# Mutations in a minibinder directed at a Knr4/Smi1-like domain

Target, a Knr4/Smi1-like domain-containing protein from Gammaproteobacteria: MAFNLTEEQLVHTEVELCARLPHDYRASMKTDNGGEVTTEEDDWELYPIKDNSDRKRLARTCNHIIAETKACFGFGNFPHHALAIASNGLGDQMVFLKESEQFKPEVYVWFHETGEIKLLASSFAKLEKL

Starting minibinder, 85 residues: GSKKEEREEKRKEYKEFQEYRIEIYELALEIEEALEQGNKKKAKKLMKKIKKLLENMPSKVRYPFLFYMMKDVLKKIIELKKRLQ

The predicted pose of the binder on its target:
């Protein structure tokens, strides 16, 4: 019983971000909005894409990528062009980086203690989604 | 415990915190709907559920990150309390 996400809801988020999300990330979230992914260094809880199609979905997605990215700006050194898509539960963020009107396909970690950014994968599809 | 076990415990606390946050947010939306329908009695009953959840929430809200995440929910709760008075 996968939680699906419509193209319409994805487009709402892209309009708000003023940028296109990476193709394989969009595809993955459409079939399972949220979930967990694994990298060599860590396990990550994905933030969902906002889904306001009904009250239960809206509440279920209250920790969506836009909200969590806004919260990350409270750290003070979070990059202005980063979009937080997952958390390791310890403060570090999995991010896409914006270039013009697109988020690049590469997946990075932003380490909250140092501000360092490190490449995790060349694309979201290379991550193991559970 | 080991460093691995300590990390897993922190992740469990993070997931538990998110579950409370989601449930509180859902109740806040229900209160907002009830008030739009003029049903203050239902809204007050739901607000009592929120208060109970807040009391039972894990007290380990020492990470500034988690506090920022609660800000929007708490702000919404305060606004709804004003409308219930």
């Amino acid at each position: 019983m996968a939680f699906n996400l419509t193209e319409e809801q994805l487009v709402h988020t892209e309009v708000e971000l003023c940028a296109r999300l990476p193709h394989d990330y969009r595809a993955s979230m459409k079939t399972d909005n949220g979930g967990e992914v694994t990298t060599e260094e860590d396990d990550w809880e994905l933030y969902p894409i906002k889904d306001n199609s009904d009250r239960k979905r809206l509440a279920r997605t209250c920790n969506h990528i836009i909200a969590e990215t806004k919260a990350c700006f409270g750290f003070g050194n979070f990059p202005h062009h980063a979009l937080a898509i997952a958390s390791n539960g310890l403060g570090d963020q999995m991010v896409f980086l914006k270039e013009s009107e697109q988020f690049k396909p590469e997946v990075y970690v932003w380490f909250h203690e140092t501000g360092e950014i490190k490449l995790l994968a060349s694309s979201f599809a290379k991550l193991e989604k559970l | 415990g080991s460093k691995k076990e300590e990390r897993e415990e922190k992740r469990k606390e993070y997931k538990e915190f998110q579950e409370y946050r989601i449930e509180i947010y859902e109740l806040a939306l229900e209160i907002e709907e009830a008030l739009e329908q003029g049903n203050k009695k239902k809204a007050k009953k739901l607000m009592k559920k929120i208060k109970k959840l807040l009391e039972n929430m894990p007290s380990k809200v020492r990470y500034p990150f988690l506090f920022y995440m609660m800000k929007d929910v708490l702000k919404k709760i305060i606004e709804l309390k004003k409308r219930l008075q």

The site included a helical stretch of the target bearing Arg55, Leu58 and Ala59, followed by Cys62, Asn63 and Glu68 and a patch around Gly74 and Phe75. It also took in acidic strand residues (Asp42, Asp43, Glu45) and the loop from Asn88 to Leu90. The binder laid helix 1 across this surface, with further contacts from helix 3 and the loop preceding it.

All structures and binding outcomes here were computed, and none was measured. Each mutant was compared with the parent sequence, meaning the best design up to that point.

## Helix 3 and the contact face of helix 1

Mutation of tyrosine 68 to arginine, in binder helix 3, left predicted affinity about the same. The tyrosine had rested against target Gly74 and hydrogen-bonded to its backbone. Arginine lost that bond but reached target Phe75, while binder Ile22 met target Arg60. The exchange appeared roughly even, and the parent sequence was kept.

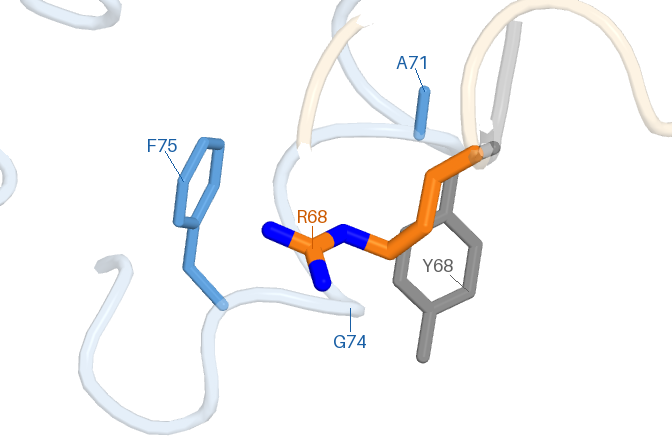
Tyrosine 68 to arginine beside target Ala71, Gly74 and Phe75, with the old side chain gray, the new one orange and target residues blue. Throughout, dashed lines are the polar contacts of just the one model drawn; the text follows the consensus of the predictions, so the two can differ.

Changing tyrosine 25 to serine, midway along helix 1, gave a mutant predicted to bind worse. Both side chains touched target Ala59 and Cys62, but serine offers much less surface, so the ring probably covered this patch more fully. Binder Glu30 also lost its salt bridge to target Arg55, although binder Arg11 gained one to target Glu36.

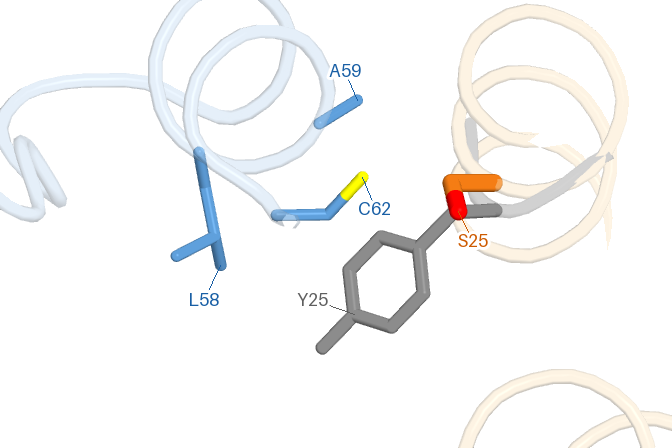
Tyrosine 25 to serine, with target Leu58, Ala59 and Cys62.

With arginine 21 changed to glycine, predicted affinity was lower. The arginine had extended from helix 1 along target Asn63 to form a salt bridge with Glu68, whereas glycine only grazed Cys62. Other contacts shifted along the helix, and binder Leu29 left target Ala59. Losing the charge pair was a likely cause, perhaps compounded by glycine's tendency to destabilize helices.

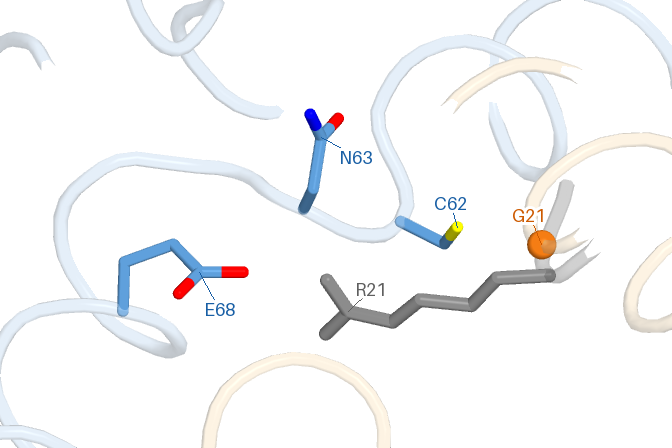
Arginine 21 to glycine, with target Cys62, Asn63 and Glu68.

A mutant combining glutamate 26 to isoleucine with tyrosine 68 to histidine was predicted to bind worse. Isoleucine preserved the helix 1 contact with target Ala59, and histidine kept the bond to the target Gly74 backbone while adding Phe75. These local contacts did not explain the decline. Elsewhere, binder Arg11, Lys15 and Arg21 lost contacts with target Asp43, Glu36 and Asn63, respectively, but neither mutation could be singled out.

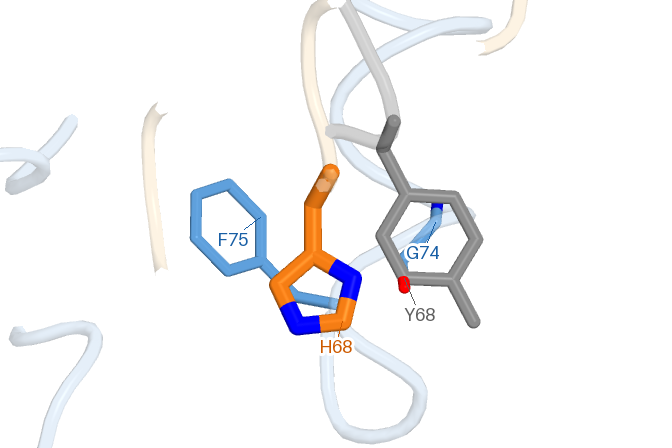
Tyrosine 68 to histidine near target Gly74 and Phe75, with the old binder laid onto the new pose.

Arginine 7 to alanine, together with isoleucine 22 to alanine, lowered predicted affinity. Near the start of helix 1, Ala7 still touched target Leu90 but could not reproduce the arginine's salt bridge to Asp42. Binder position 22 was marginal to the interface with either side chain. The missing salt bridge was the more obvious explanation, although the mutations were not tested separately.

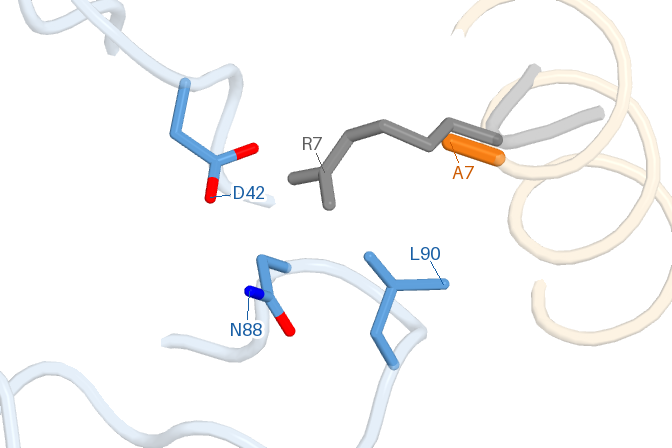
Arginine 7 to alanine, with target Asp42, Asn88 and Leu90.

The mutant carrying arginine 21 to tryptophan and leucine 29 to phenylalanine was predicted to bind far worse. In the parent sequence, Arg21 had paired with target Glu68, and Leu29 had nestled among target Arg55, Leu58 and Ala59. The mutant could not be placed reliably on the target, so its contacts were unknown. Bulky rings may have crowded this face of helix 1, in addition to removing the charge pair.

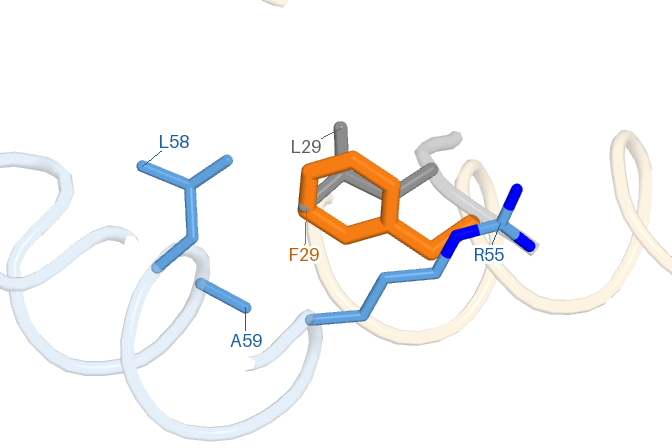
Leucine 29 to phenylalanine, with target Arg55, Leu58 and Ala59.

## The ends of the helix 1 face and the margin of helix 3

Replacing arginine 11 with lysine produced a mutant predicted to bind better. Early in helix 1, the arginine had lain against target Asp43 and hydrogen-bonded to the Asn88 backbone. Lysine kept the latter bond, added one to the Asp43 backbone, formed a salt bridge with Asp42 and touched Leu90. Its compact amino group may have fitted between the acidic strand and the loop more easily than arginine's broad guanidinium group. This mutant became the parent sequence.

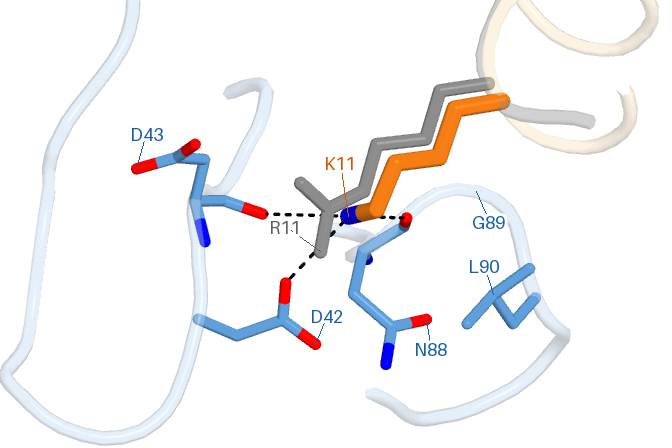
Arginine 11 to lysine, with target Asp42, Asp43, Asn88, Gly89 and Leu90.

Lysine 71 to glycine, in binder helix 3, made no appreciable difference to predicted affinity. Neither residue engaged the target consistently, and the only addition was a contact between binder Tyr68 and target Phe75. The position seemed to lie outside the interface, and the mutation was not retained.

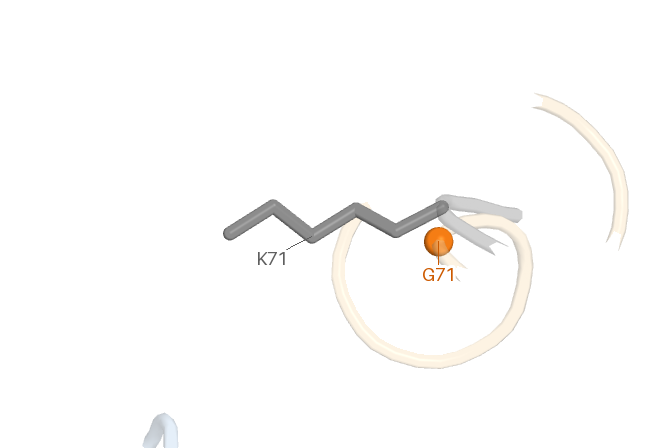
Lysine 71 to glycine, with no target residue close enough to be drawn.

When glutamate 33 was changed to tryptophan, predicted affinity was lower. At this far end of helix 1, a salt bridge to target Arg55 gave way to contact between the ring and the same arginine. Binder Lys11 also lost its backbone hydrogen bonds, and binder Arg21 left target Asn63. The large ring may have disturbed the seating of the helix, so the lost charge need not have been responsible.

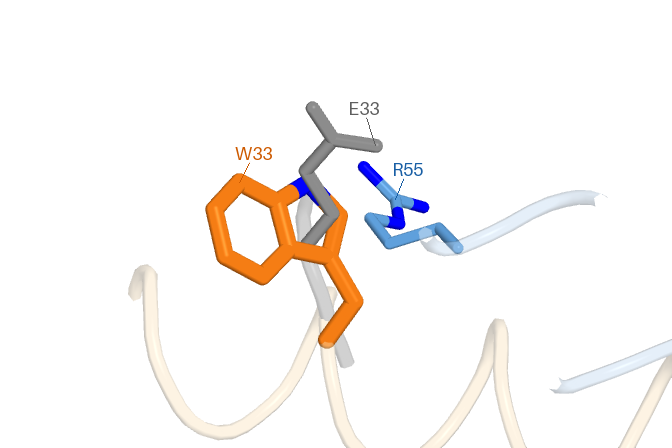
Glutamate 33 to tryptophan, with target Arg55.

Arginine 7 to lysine and lysine 11 to isoleucine, introduced together, gave a mutant predicted to bind worse. Lys7 retained the contacts with target Asp42 and Leu90 and added a hydrogen bond to the Glu41 backbone. Ile11 merely leaned on target Asn88, giving up the lysine's salt bridge and hydrogen bonds, and binder Glu8 came close to the like-charged target Asp43. A nonpolar residue at position 11 probably suited this acidic region poorly, though its effect was not isolated.

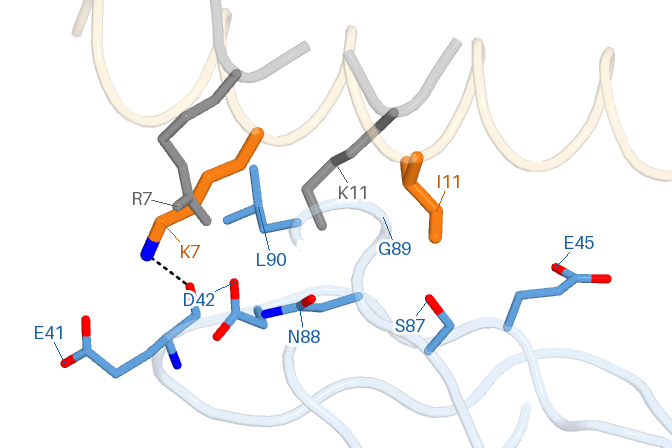
Lysine 11 to isoleucine and arginine 7 to lysine, with target Glu41, Asp42, Glu45 and Ser87 to Leu90.

## Residues facing the target's helices and their surroundings

For isoleucine 22 to methionine, predicted affinity was essentially unchanged. The isoleucine had only brushed target Ala59, Arg60 and Cys62, and the longer methionine settled against Arg60. Binder Tyr68 gained target Phe75, while binder Lys11 lost its bond to the target Asp43 backbone. Extra contact at this edge of helix 1 brought no evident benefit, and isoleucine was kept.

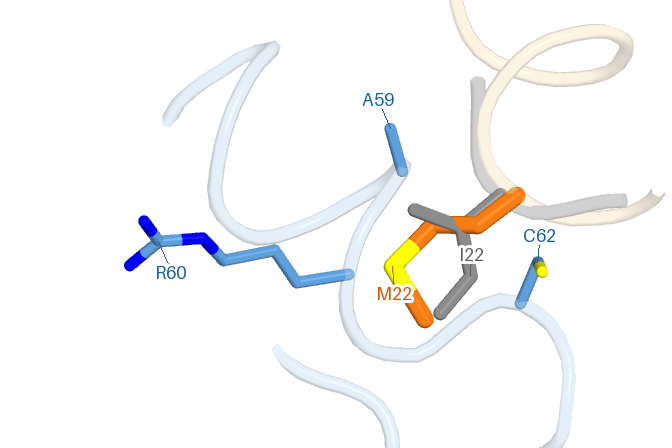
Isoleucine 22 to methionine, with target Ala59, Arg60 and Cys62.

A mutant with glutamate 30 to leucine and glutamate 33 to serine was predicted to bind about as well as the parent sequence. Both glutamates had formed salt bridges with target Arg55. Leucine stayed against that arginine, while serine made no lasting contact. These charge pairs thus appeared dispensable, perhaps because water competes for exposed charges or because leucine compensated. The mutations were not carried forward.

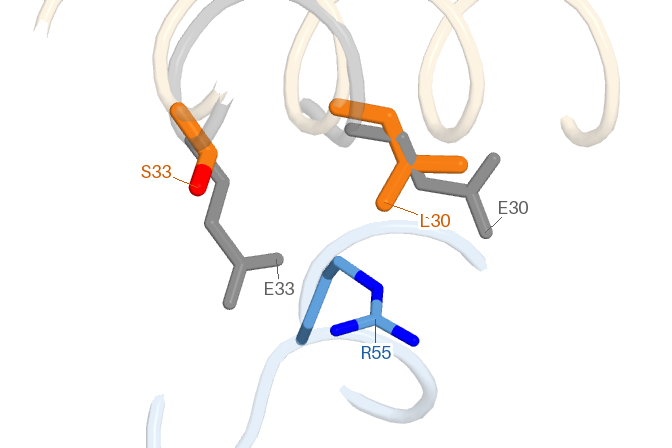
Glutamate 30 to leucine and glutamate 33 to serine, with target Arg55.

Changing glutamate 26 to tyrosine had little effect on predicted affinity. In the current parent sequence, the glutamate touched target Ala59 and formed a salt bridge with Lys56. Tyrosine spread across Arg55, Lys56 and Ala59, while binder Glu30 lost its hold on target Arg55. Broader contact may have offset the lost charge pairs, and glutamate remained in place.

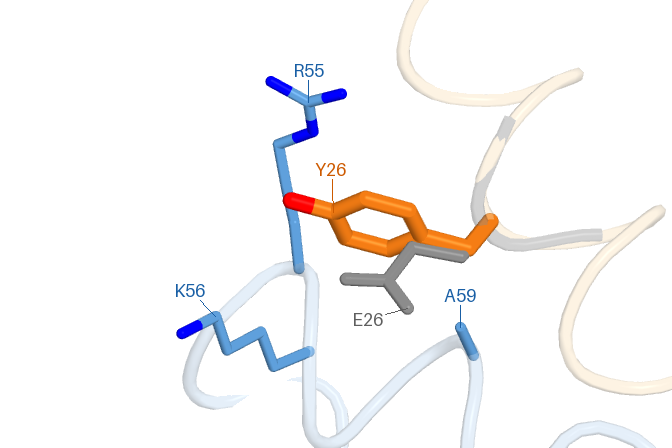
Glutamate 26 to tyrosine, with target Arg55, Lys56 and Ala59.

Lysine 4 to proline, paired with tyrosine 68 to proline, left the predicted affinity similar and was not adopted. Binder position 4 stayed clear of the target. Pro68 kept the tyrosine's contact with target Ala71 but lost Gly74, including the hydrogen bond. Like the arginine mutant, this suggested that the bond was not essential. Both positions lay early in their helices, where proline tends to be least disruptive.

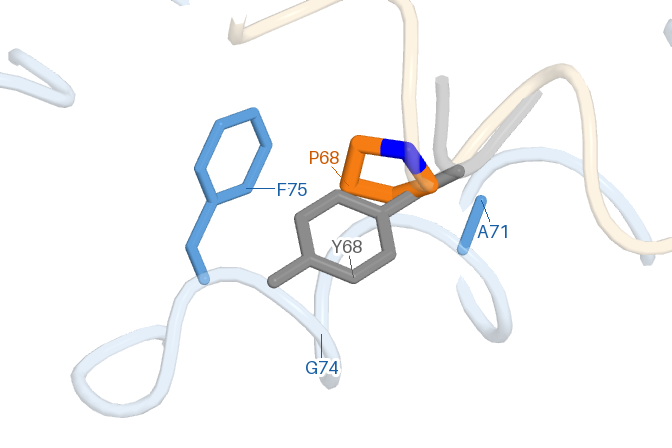
Tyrosine 68 to proline, with target Ala71, Gly74 and Phe75.

The isoleucine 22 to valine mutant was predicted to bind neither better nor worse. Valine made firmer contact with target Ala59 and Arg60 than isoleucine had. Since methionine had also been neutral, this peripheral position appeared to accept nonpolar side chains of different lengths. The parent sequence was unchanged.

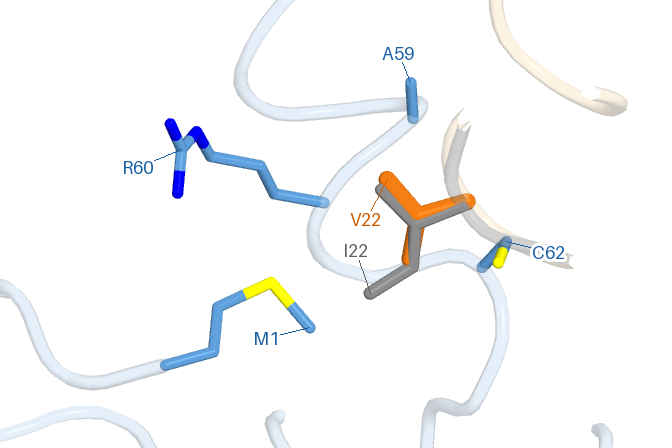
Isoleucine 22 to valine, with target Met1, Ala59, Arg60 and Cys62.

Glutamine 18 to methionine, in helix 1, resulted in lower predicted affinity. Methionine pressed against target Asn63, which glutamine had scarcely reached. Binder Lys11 gained target Gly89 and lost its bond to the Asp43 backbone, but that bond had also disappeared in neutral mutants. The contacts gave no clear explanation, although a nonpolar side chain may have been a poor neighbor for the asparagine amide.

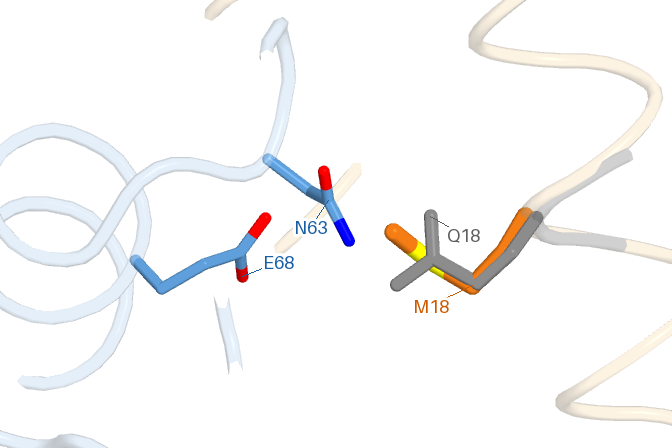
Glutamine 18 to methionine, with target Asn63 and Glu68.

With glutamate 30 changed to glutamine and methionine 69 to isoleucine, the binder was predicted to bind far better. Gln30 remained against target Arg55 without the salt bridge, and binder Glu26 now also lay against that arginine. In helix 3, Ile69, like the methionine, only skimmed target Glu68 and Ala71. Nearby, binder loop residue Tyr63 gained hydrogen bonds to target Tyr47 and Ser87, although binder Lys11 lost its backbone bonds and binder Phe65 left target Leu90. The mutated residues' own contacts did not explain the gain. Better seating of the loop might have, but neither mutation could be credited alone. Both were retained.

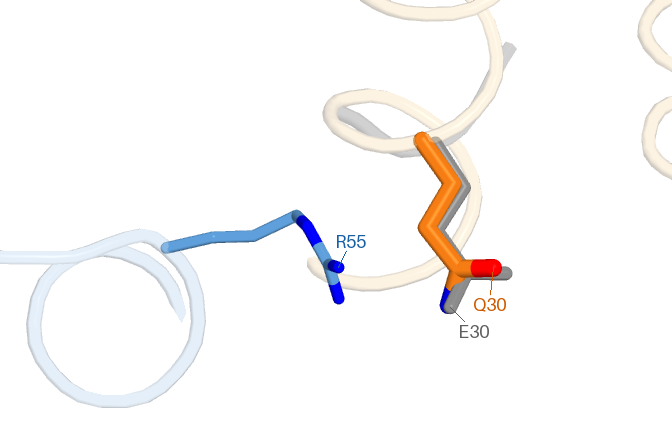
Glutamate 30 to glutamine, with target Arg55.

## The overall interface

The best design carried arginine 11 to lysine, glutamate 30 to glutamine and methionine 69 to isoleucine. It was predicted to bind far better than the starting design, with a confidently modelled interface.

Final sequence: GSKKEEREEKKKEYKEFQEYRIEIYELALQIEEALEQGNKKKAKKLMKKIKKLLENMPSKVRYPFLFYIMKDVLKKIIELKKRLQ

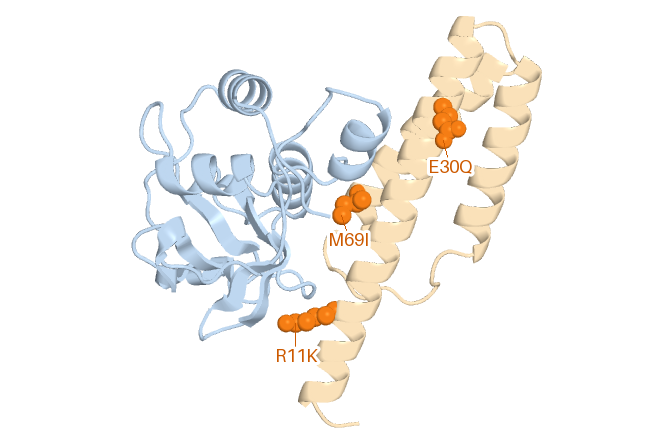
The whole final complex, with the target pale blue, the binder pale orange and side chains that differ from the start as orange spheres.

The predictions favored positive binder residues opposite the target's acidic groups: Arg7 and Lys11 at Asp42, and Arg21 at Glu68. Lysine was preferred to arginine at position 11. Along the target helix, they favored binder Tyr25 over Ala59 and Cys62, with Leu29 beside Leu58, although that leucine was never varied alone. Target Arg55 did not appear to need acidic partners at binder positions 30 and 33, and the best design paired Gln30 with Ile69.

In the final model, the binder loop also carried much of the interface. Tyr63 hydrogen-bonded to target Tyr47, Ser87 and Gln93, Pro64 lay against Leu90, Gly91 and His112, and Phe65 occupied a patch including Cys72, Phe75 and Trp110. These binder residues were never mutated, so their importance was inferred from structure alone. Binder positions 4, 22, 26, 68 and 71 each tolerated at least one substitution.

The predictions disfavored serine at binder position 25, glycine at 21, methionine at 18 and tryptophan at 33. They also argued against the paired mutations that removed the positive charge at 7 or 11, combined Ile26 with His68, or placed large rings at both 21 and 29.